# Nanobody variants against a Hymenobacteraceae VCBS repeat-containing protein

Target, the VCBS repeat-containing protein: MLCIALALTGCCPKPLLFKTPTLDQLPNVLLPAFEQNDLETEYTLNPNLNPFYLSGNFDGDGSTDYAVFLQSKRSQKPAIAFVLGAVPTNPILMGEGEWPALKAFNKIAFWKATSHFPAGAGTVLPGIKGGGIVLELNQPDEVRWIFWDGRNWQCVNPE

Starting nanobody, numbered sequentially: QVQLQESGGGLVQAGGSLRLSCAASGYTGIFDRNAWYRQAPGKEREFVAAINDIGSTKYADSVKGRFTISRDNAKNTVYLQMNSLKPEDTAVYYCAASAEIGGERKAYWGQGTQVTVSS

Computed backbone of the complex, before any changes:
Amino acid sequence: MLCIALALTGCCPKPLLFKTPTLDQLPNVLLPAFEQNDLETEYTLNPNLNPFYLSGNFDGDGSTDYAVFLQSKRSQKPAIAFVLGAVPTNPILMGEGEWPALKAFNKIAFWKATSHFPAGAGTVLPGIKGGGIVLELNQPDEVRWIFWDGRNWQCVNPE
Amino acid sequence: QVQLQESGGGLVQAGGSLRLSCAASGYTGIFDRNAWYRQAPGKEREFVAAINDIGSTKYADSVKGRFTISRDNAKNTVYLQMNSLKPEDTAVYYCAASAEIGGERKAYWGQGTQVTVSS
């Protein structure tokens, strides 16, 4: 049953905000990434960002890539799984503390995919291959940009 | 120009409820984001809740399940329903709104409204 249709009528509960999402709410291409890497044993899908996953062309190759917001069962800390469409069974996990520009993921209020960042941003986006992700932080004037550089997922403060 | 005005603060016993309002004037569009923050004496201002232009919400862990943010675009007003209040919720509550205006992201703040939760 499609939540989108029920949301237009006002009867869809807001489970993505208050309930743990289930794997059947992900695009089918992501299921092997989770199953083959045993991600369900260590992580749950995390509804503290809405949507709890993003799609886009992050590596510039025209295949659909994904970012999925997770929570560790053991530590209760948030994490992000990145899945490039060209290698869909090889997710890259990013935990808190790995990015100097963003130490704590509970600081993220909202996120969205973008097909490009503003012109003149090249000095803060070395090696960028495609689109990326804009993070809007809890502070109303703070943002971060996430992009794939061909080797690593980078997070920068564009200021 | 854009002005935000909070109301609804006051004194309440622990376990009680309050509803804060934040009315905006001087802006005819829809803000990208509305949010509530709070600051207790001697502490830094902290995030409480936010809602964006498509209705998605975010809450600080300390208020999840007790506080609800909502907005009424027809009235340019944002609400914070606070239930099961604790003395630790005592603070000045500020609303903020942000939008991209003239190609520049701008944030606007209200004056604050005091919430005091007694034991």

All structures here, and all verdicts on whether binding rises, falls or holds, are computed rather than measured.

## CDR2 and the target's Phe110

Round 1. True or false: the binder swaps Thr57Ile and Lys58Met together strengthen predicted binding? Thr57 grazes target Phe110, while Lys58 rests against target Ala109 and hydrogen-bonds to the backbone of Asn106 and Ile108.

Result: False; predicted binding gets weaker. No reliable pose emerges, possibly because methionine cannot donate lysine's hydrogen bonds, though neither swap is tested alone. The starting design remains the template, the best design so far, on which each round builds.

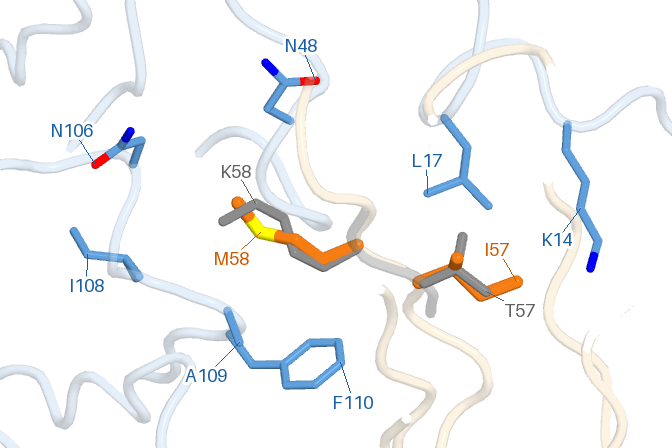
Thr57Ile and Lys58Met overlaid on the earlier pose, with old side chains gray, new ones orange and target residues, including Asn106, Ile108 and Phe110, blue. Each close-up shows one of several predicted models, with close polar atoms joined by dashes; the text follows the consensus of the predictions, so the two can differ.

Round 2. Is Ala50Met better, worse or the same as the template? The binder's small Ala50 sits against Phe110, on a target strand.

Result: Far better in predicted binding, and this becomes the template. Met50 reaches both Phe110 and Asn138 of the target, so its longer, flexible side chain probably fills spare room in this setting. Binder Arg33 leaves target Phe110 for Glu136 and the Glu142 backbone, and binder Lys58 trades its backbone partners for target Asn48.

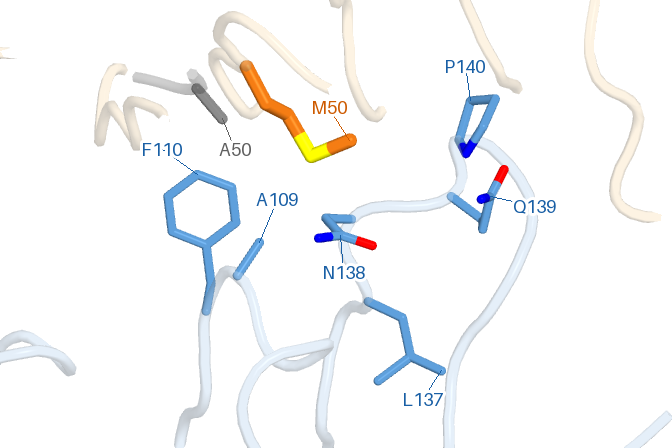
Ala50Met beside target Phe110 and Asn138.

## CDR1 and the target loop around Pro140

Round 3. How would Arg33Tyr, Met50Ala and Gly102Asp change engagement with the target? Arg33 lies against target Glu136 and hydrogen-bonds to the backbone of Leu137, Pro140 and Glu142. Met50 touches target Phe110 and Asn138; Gly102, in CDR3, has no lasting contact.

Result: They greatly weaken modelled engagement and are dropped. The variant has no dependable pose. Losing arginine's bonds and methionine's bulk could both matter.

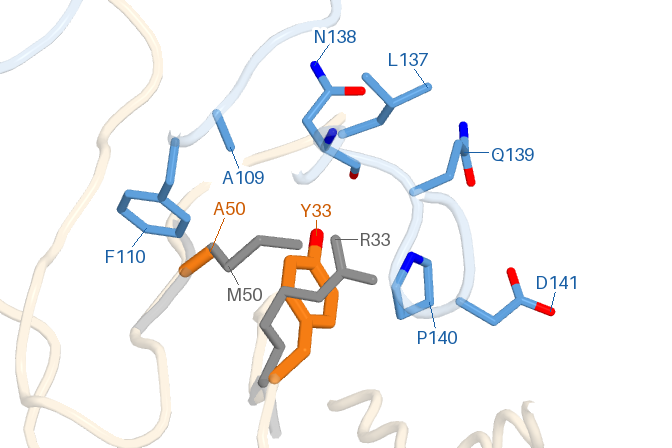
Arg33Tyr and Met50Ala overlaid on the earlier pose, near target Phe110, Leu137 and Pro140.

Round 4. True or false: Arg33Met alone strengthens predicted binding? It replaces the same arginine, which meets target Glu136 and the backbone around Pro140.

Result: False; predicted binding is far weaker, and the template stands. The binder cannot be placed with confidence. Methionine lacks arginine's charge and hydrogen-bond donors, and presumably nothing else in this variant makes up for them.

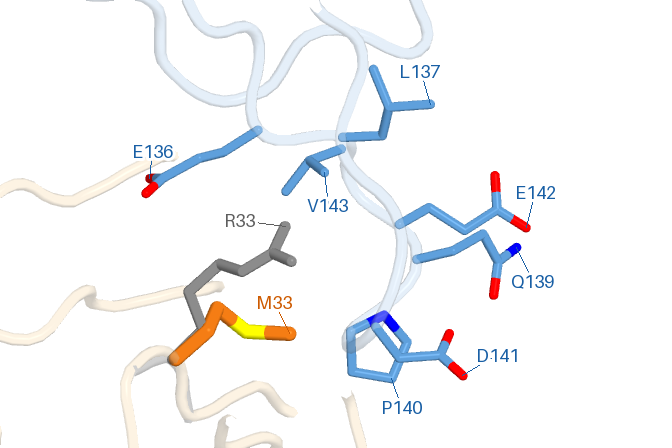
Arg33Met overlaid on the earlier pose, near target Glu136, Leu137, Pro140 and Glu142.

Round 5. Is a variant with Arg33Tyr, Asn34Glu and Met50Ala better, worse or the same? Arg33 bonds to the target backbone around Pro140, Met50 spans target Phe110 and Asn138, and Asn34 has no regular partner.

Result: Far worse by prediction, so the template is kept. No trustworthy pose is found. The swaps shared with round 3 are plausible causes, but their effects cannot be separated.

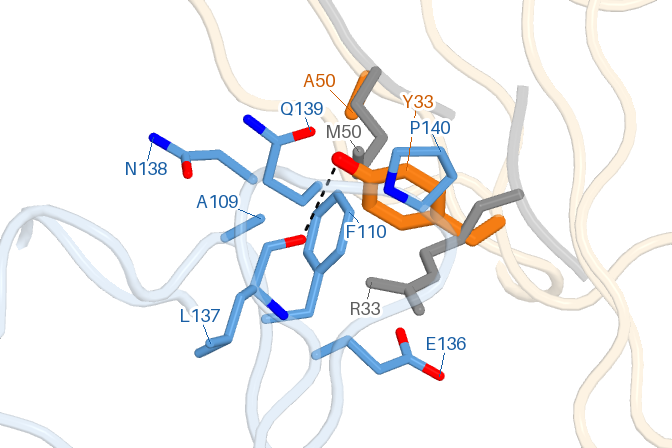
Arg33Tyr and Met50Ala with target Phe110, Glu136 and Asn138.

Round 6. How would Arg33Met, Asn34Met and Glu104Arg change engagement? Arg33 holds target Glu136 and the nearby backbone, while neither Asn34 nor CDR3's Glu104 consistently touches the target.

Result: They strengthen modelled engagement, and all three enter the template. Met33 only brushes target Pro140, and Met34 makes no steady contact. Arg104 meets target Glu159, while binder Arg105 gains a salt bridge to target Glu136 and contact with Val143. Since Arg33Met alone is harmful, one or both companion swaps must offset it. Reversing the charge at 104 may help CDR3 settle against this acidic surface.

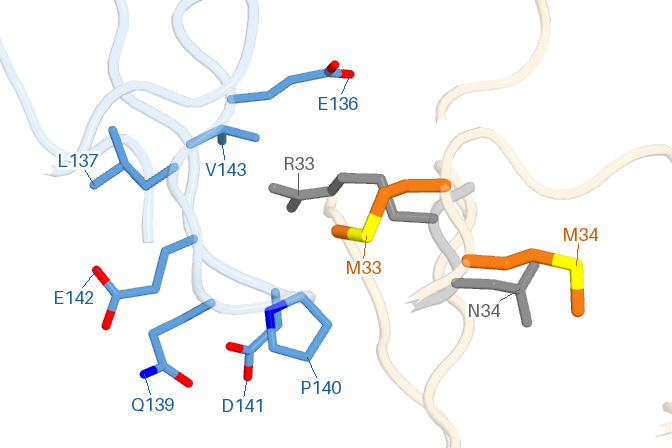
Arg33Met and Asn34Met near target Glu136, Pro140 and Val143.

## CDR3 and the acidic patch

Round 7. True or false: Met50Ala, Gly103Arg and Ala107Arg improve predicted binding? Met50 contacts target Phe110 and Asn138, Gly103 skims target Pro118 and Trp145, and Ala107 nestles against target Pro140 and Asp141.

Result: False; predicted binding falls sharply, and the swaps are discarded. There is no reliable pose to inspect. Arginines may crowd sites that hold tiny residues, even near an acidic partner, and shortening residue 50 may also contribute.

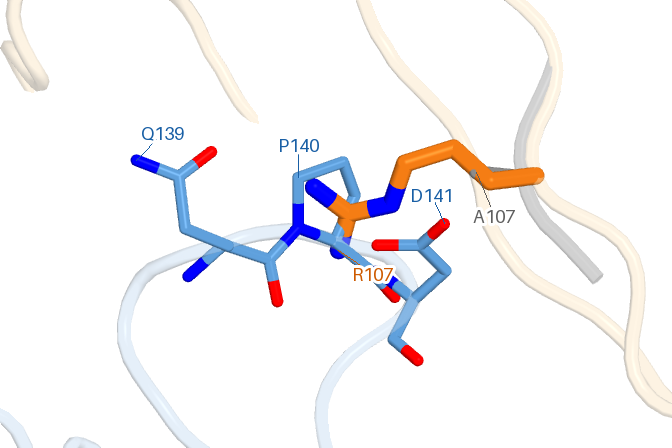
Ala107Arg overlaid on the earlier pose, beside target Gln139, Pro140 and Asp141.

Round 8. Is Glu100Asp better, worse or the same as the template? Glu100 has no stable contact with the target.

Result: About the same in predicted binding, so Glu100 stays. Asp100 just grazes target Pro118. Keeping the charge while shortening a peripheral side chain probably changes little.

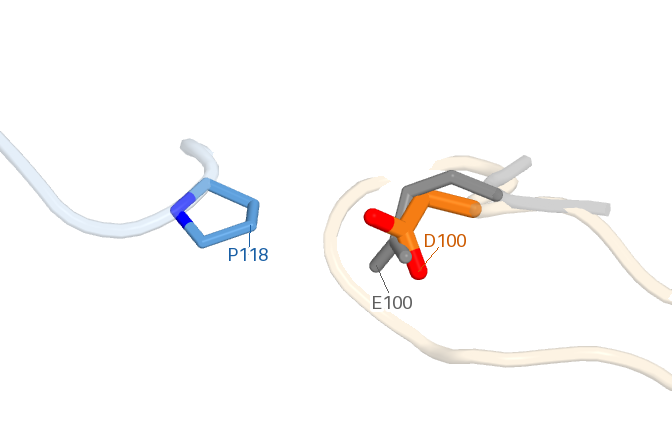
Glu100Asp near target Pro118.

Round 9. What would Met33Leu, Met50Ala and Arg105Trp do to engagement? Met33 brushes target Pro140, and Met50 touches target Phe110 and Asn138. Arg105 forms a salt bridge with target Glu136 and lies along Asp141 and Val143.

Result: They greatly weaken computed engagement, leaving the template unchanged. Without a dependable pose, contacts cannot show which swap is responsible.

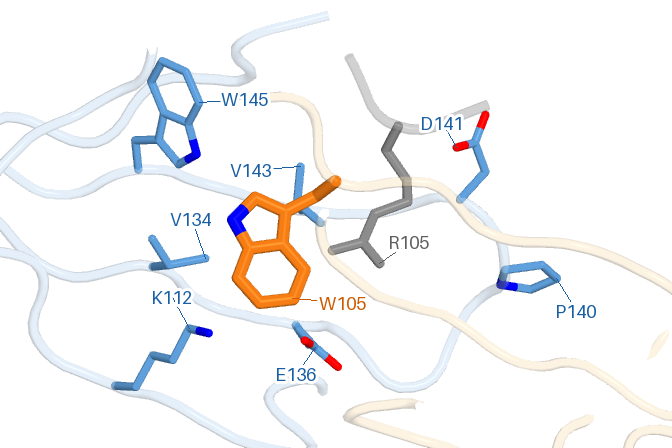
Arg105Trp among target Lys112, Glu136, Asp141 and Val143.

Round 10. True or false: Arg105His alone strengthens predicted binding? The arginine pairs with target Glu136 and covers Asp141 and Val143.

Result: False; predicted binding is much weaker, and the swap is dropped. No convincing pose results. Histidine, shorter and mostly neutral, probably neither keeps the salt bridge nor covers enough surface to replace it.

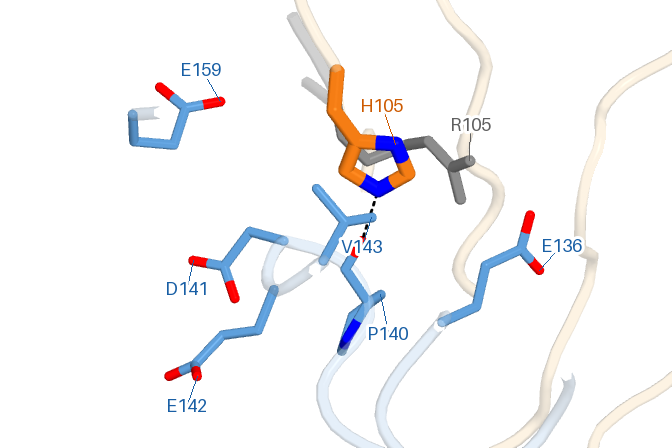
Arg105His near target Glu136, Asp141 and Val143.

Round 11. Do Ile51Trp, Arg104Trp and Arg105Val make the binder better, worse or the same? Ile51, in CDR2, lightly touches target Phe110, Arg104 meets target Glu159, and Arg105 covers target Glu136, Asp141 and Val143.

Result: Far worse by prediction; the template holds. The binder's placement is uncertain. Valine may be too short at 105, as histidine seems to be, but either tryptophan could also interfere.

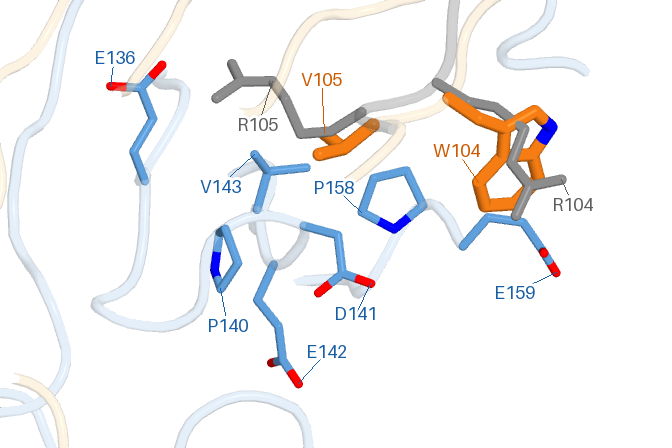
Arg104Trp and Arg105Val overlaid on the earlier pose, near target Glu136, Val143 and Glu159.

## Across the Phe110 and Pro140 surfaces

Round 12. How would Lys58Arg and Arg104Lys change engagement? Lys58 hydrogen-bonds to the backbone of target Asn48 and leans on Ala109 and Phe110. Arg104 touches target Glu159.

Result: They weaken modelled engagement, and neither is kept. Arg58 retains lysine's contacts and adds a bond to the target's Ala109 backbone, whereas Lys104 loses target Glu159. That loss may outweigh the gain, although the paired swaps leave this open. Preserving charge does not guarantee the same fit.

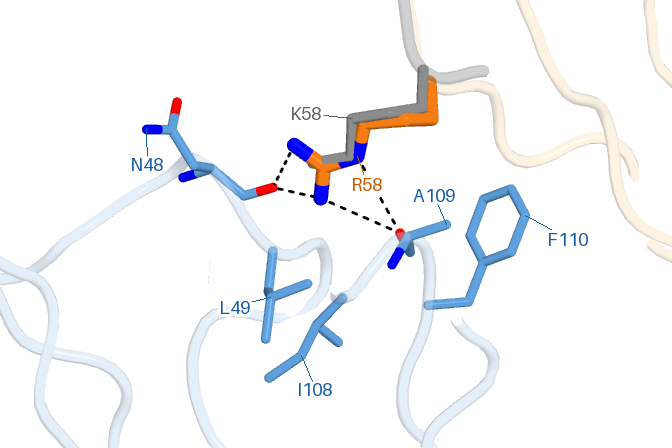
Lys58Arg beside target Asn48, Ala109 and Phe110.

Round 13. True or false: Met50Ala with Arg105Trp strengthens predicted binding? Met50 rests on target Phe110 and Asn138, while Arg105 pairs with target Glu136 and contacts Asp141 and Val143.

Result: True; predicted binding improves, and both swaps join the template. Ala50 touches only target Phe110. Trp105 spreads over target Glu136, Asp141, Glu142 and Val143 and hydrogen-bonds to the Pro140 backbone, so its broad ring plausibly compensates for the lost salt bridge. Binder Asp32 gains a salt bridge to target Lys112, though it also nears the like-charged Glu136, and binder Tyr37 now presses against target Asn138.

Round 9 differs from this variant only by Met33Leu, which isolates leucine as the problem there. Its branched shape may fit where flexible methionine sits only with strain.

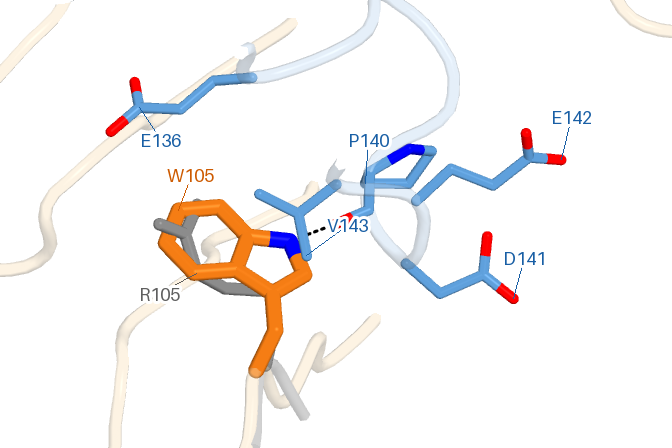
Arg105Trp with target Glu136, Pro140, Asp141, Glu142 and Val143.

Round 14. Is Ala96Ser better, worse or the same as the template? Ala96, at the base of CDR3, sits against target Pro140.

Result: Worse in predicted binding, so alanine stays. Ser96 makes only glancing contact with that proline. A polar hydroxyl probably suits the nonpolar ring less well than a plain methyl group does.

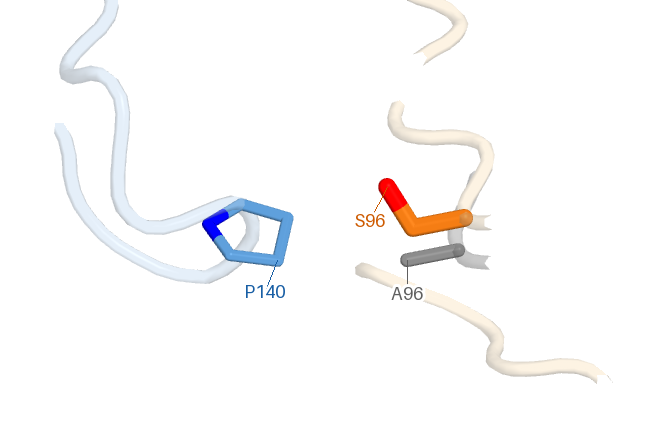
Ala96Ser beside target Pro140.

Round 15. How would Met33Asn, Ile51Lys and Asn52Phe alter engagement? Met33 now contacts target Phe110 and Pro140. Asn52 also rests on that phenylalanine, which Ile51 only skims.

Result: They greatly weaken computed engagement and are not kept. No reliable pose emerges. Shorter, polar Asn33 may give up nonpolar contact, but the new charge at 51 or bulk at 52 could also be responsible.

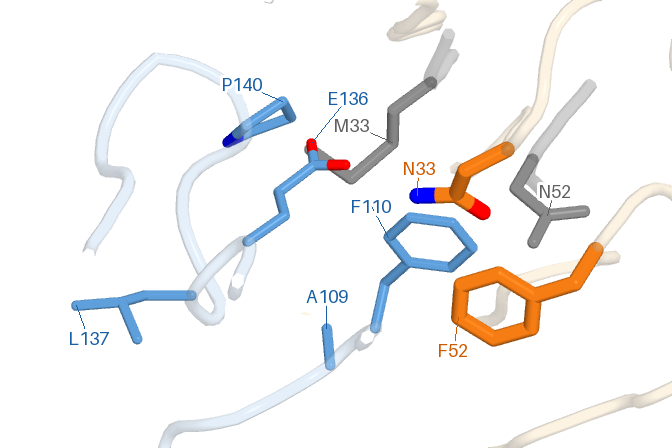
Met33Asn and Asn52Phe near target Phe110 and Pro140.

## The whole interface

The best design overall is the round 13 variant: QVQLQESGGGLVQAGGSLRLSCAASGYTGIFDMMAWYRQAPGKEREFVAAINDIGSTKYADSVKGRFTISRDNAKNTVYLQMNSLKPEDTAVYYCAASAEIGGRWKAYWGQGTQVTVSS

It carries Arg33Met, Asn34Met, Glu104Arg and Arg105Trp. Its modelled interface is confident, and its predicted binding is far better than that of the start.

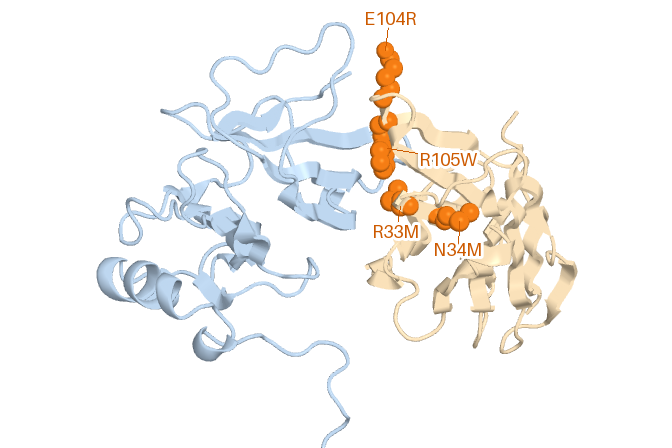
The final complex, with the target pale blue, the binder pale orange and side chains that differ from the start as orange spheres.

The predictions favor a binder that surrounds target Pro140 with nonpolar and aromatic side chains: Met33, Tyr37, Ala96, Ala107 and Trp109. Binder Met33, Ala50, Asn52, Ser56 and Lys58 cover target Phe110, while binder Tyr37, Lys58, Ser98 and Trp105 hydrogen-bond to the target backbone. Binder position 105 needs reach or breadth, from arginine or tryptophan, and position 50 takes methionine or alanine depending on the accompanying swaps. Met33 is favored only in designs that also carry Met34 and Arg104.

The predictions argue against histidine at 105, serine at 96 and leucine at 33. Less certainly, because they appear only alongside other swaps, they also disfavor valine at 105, arginine at 107 and replacements for Lys58.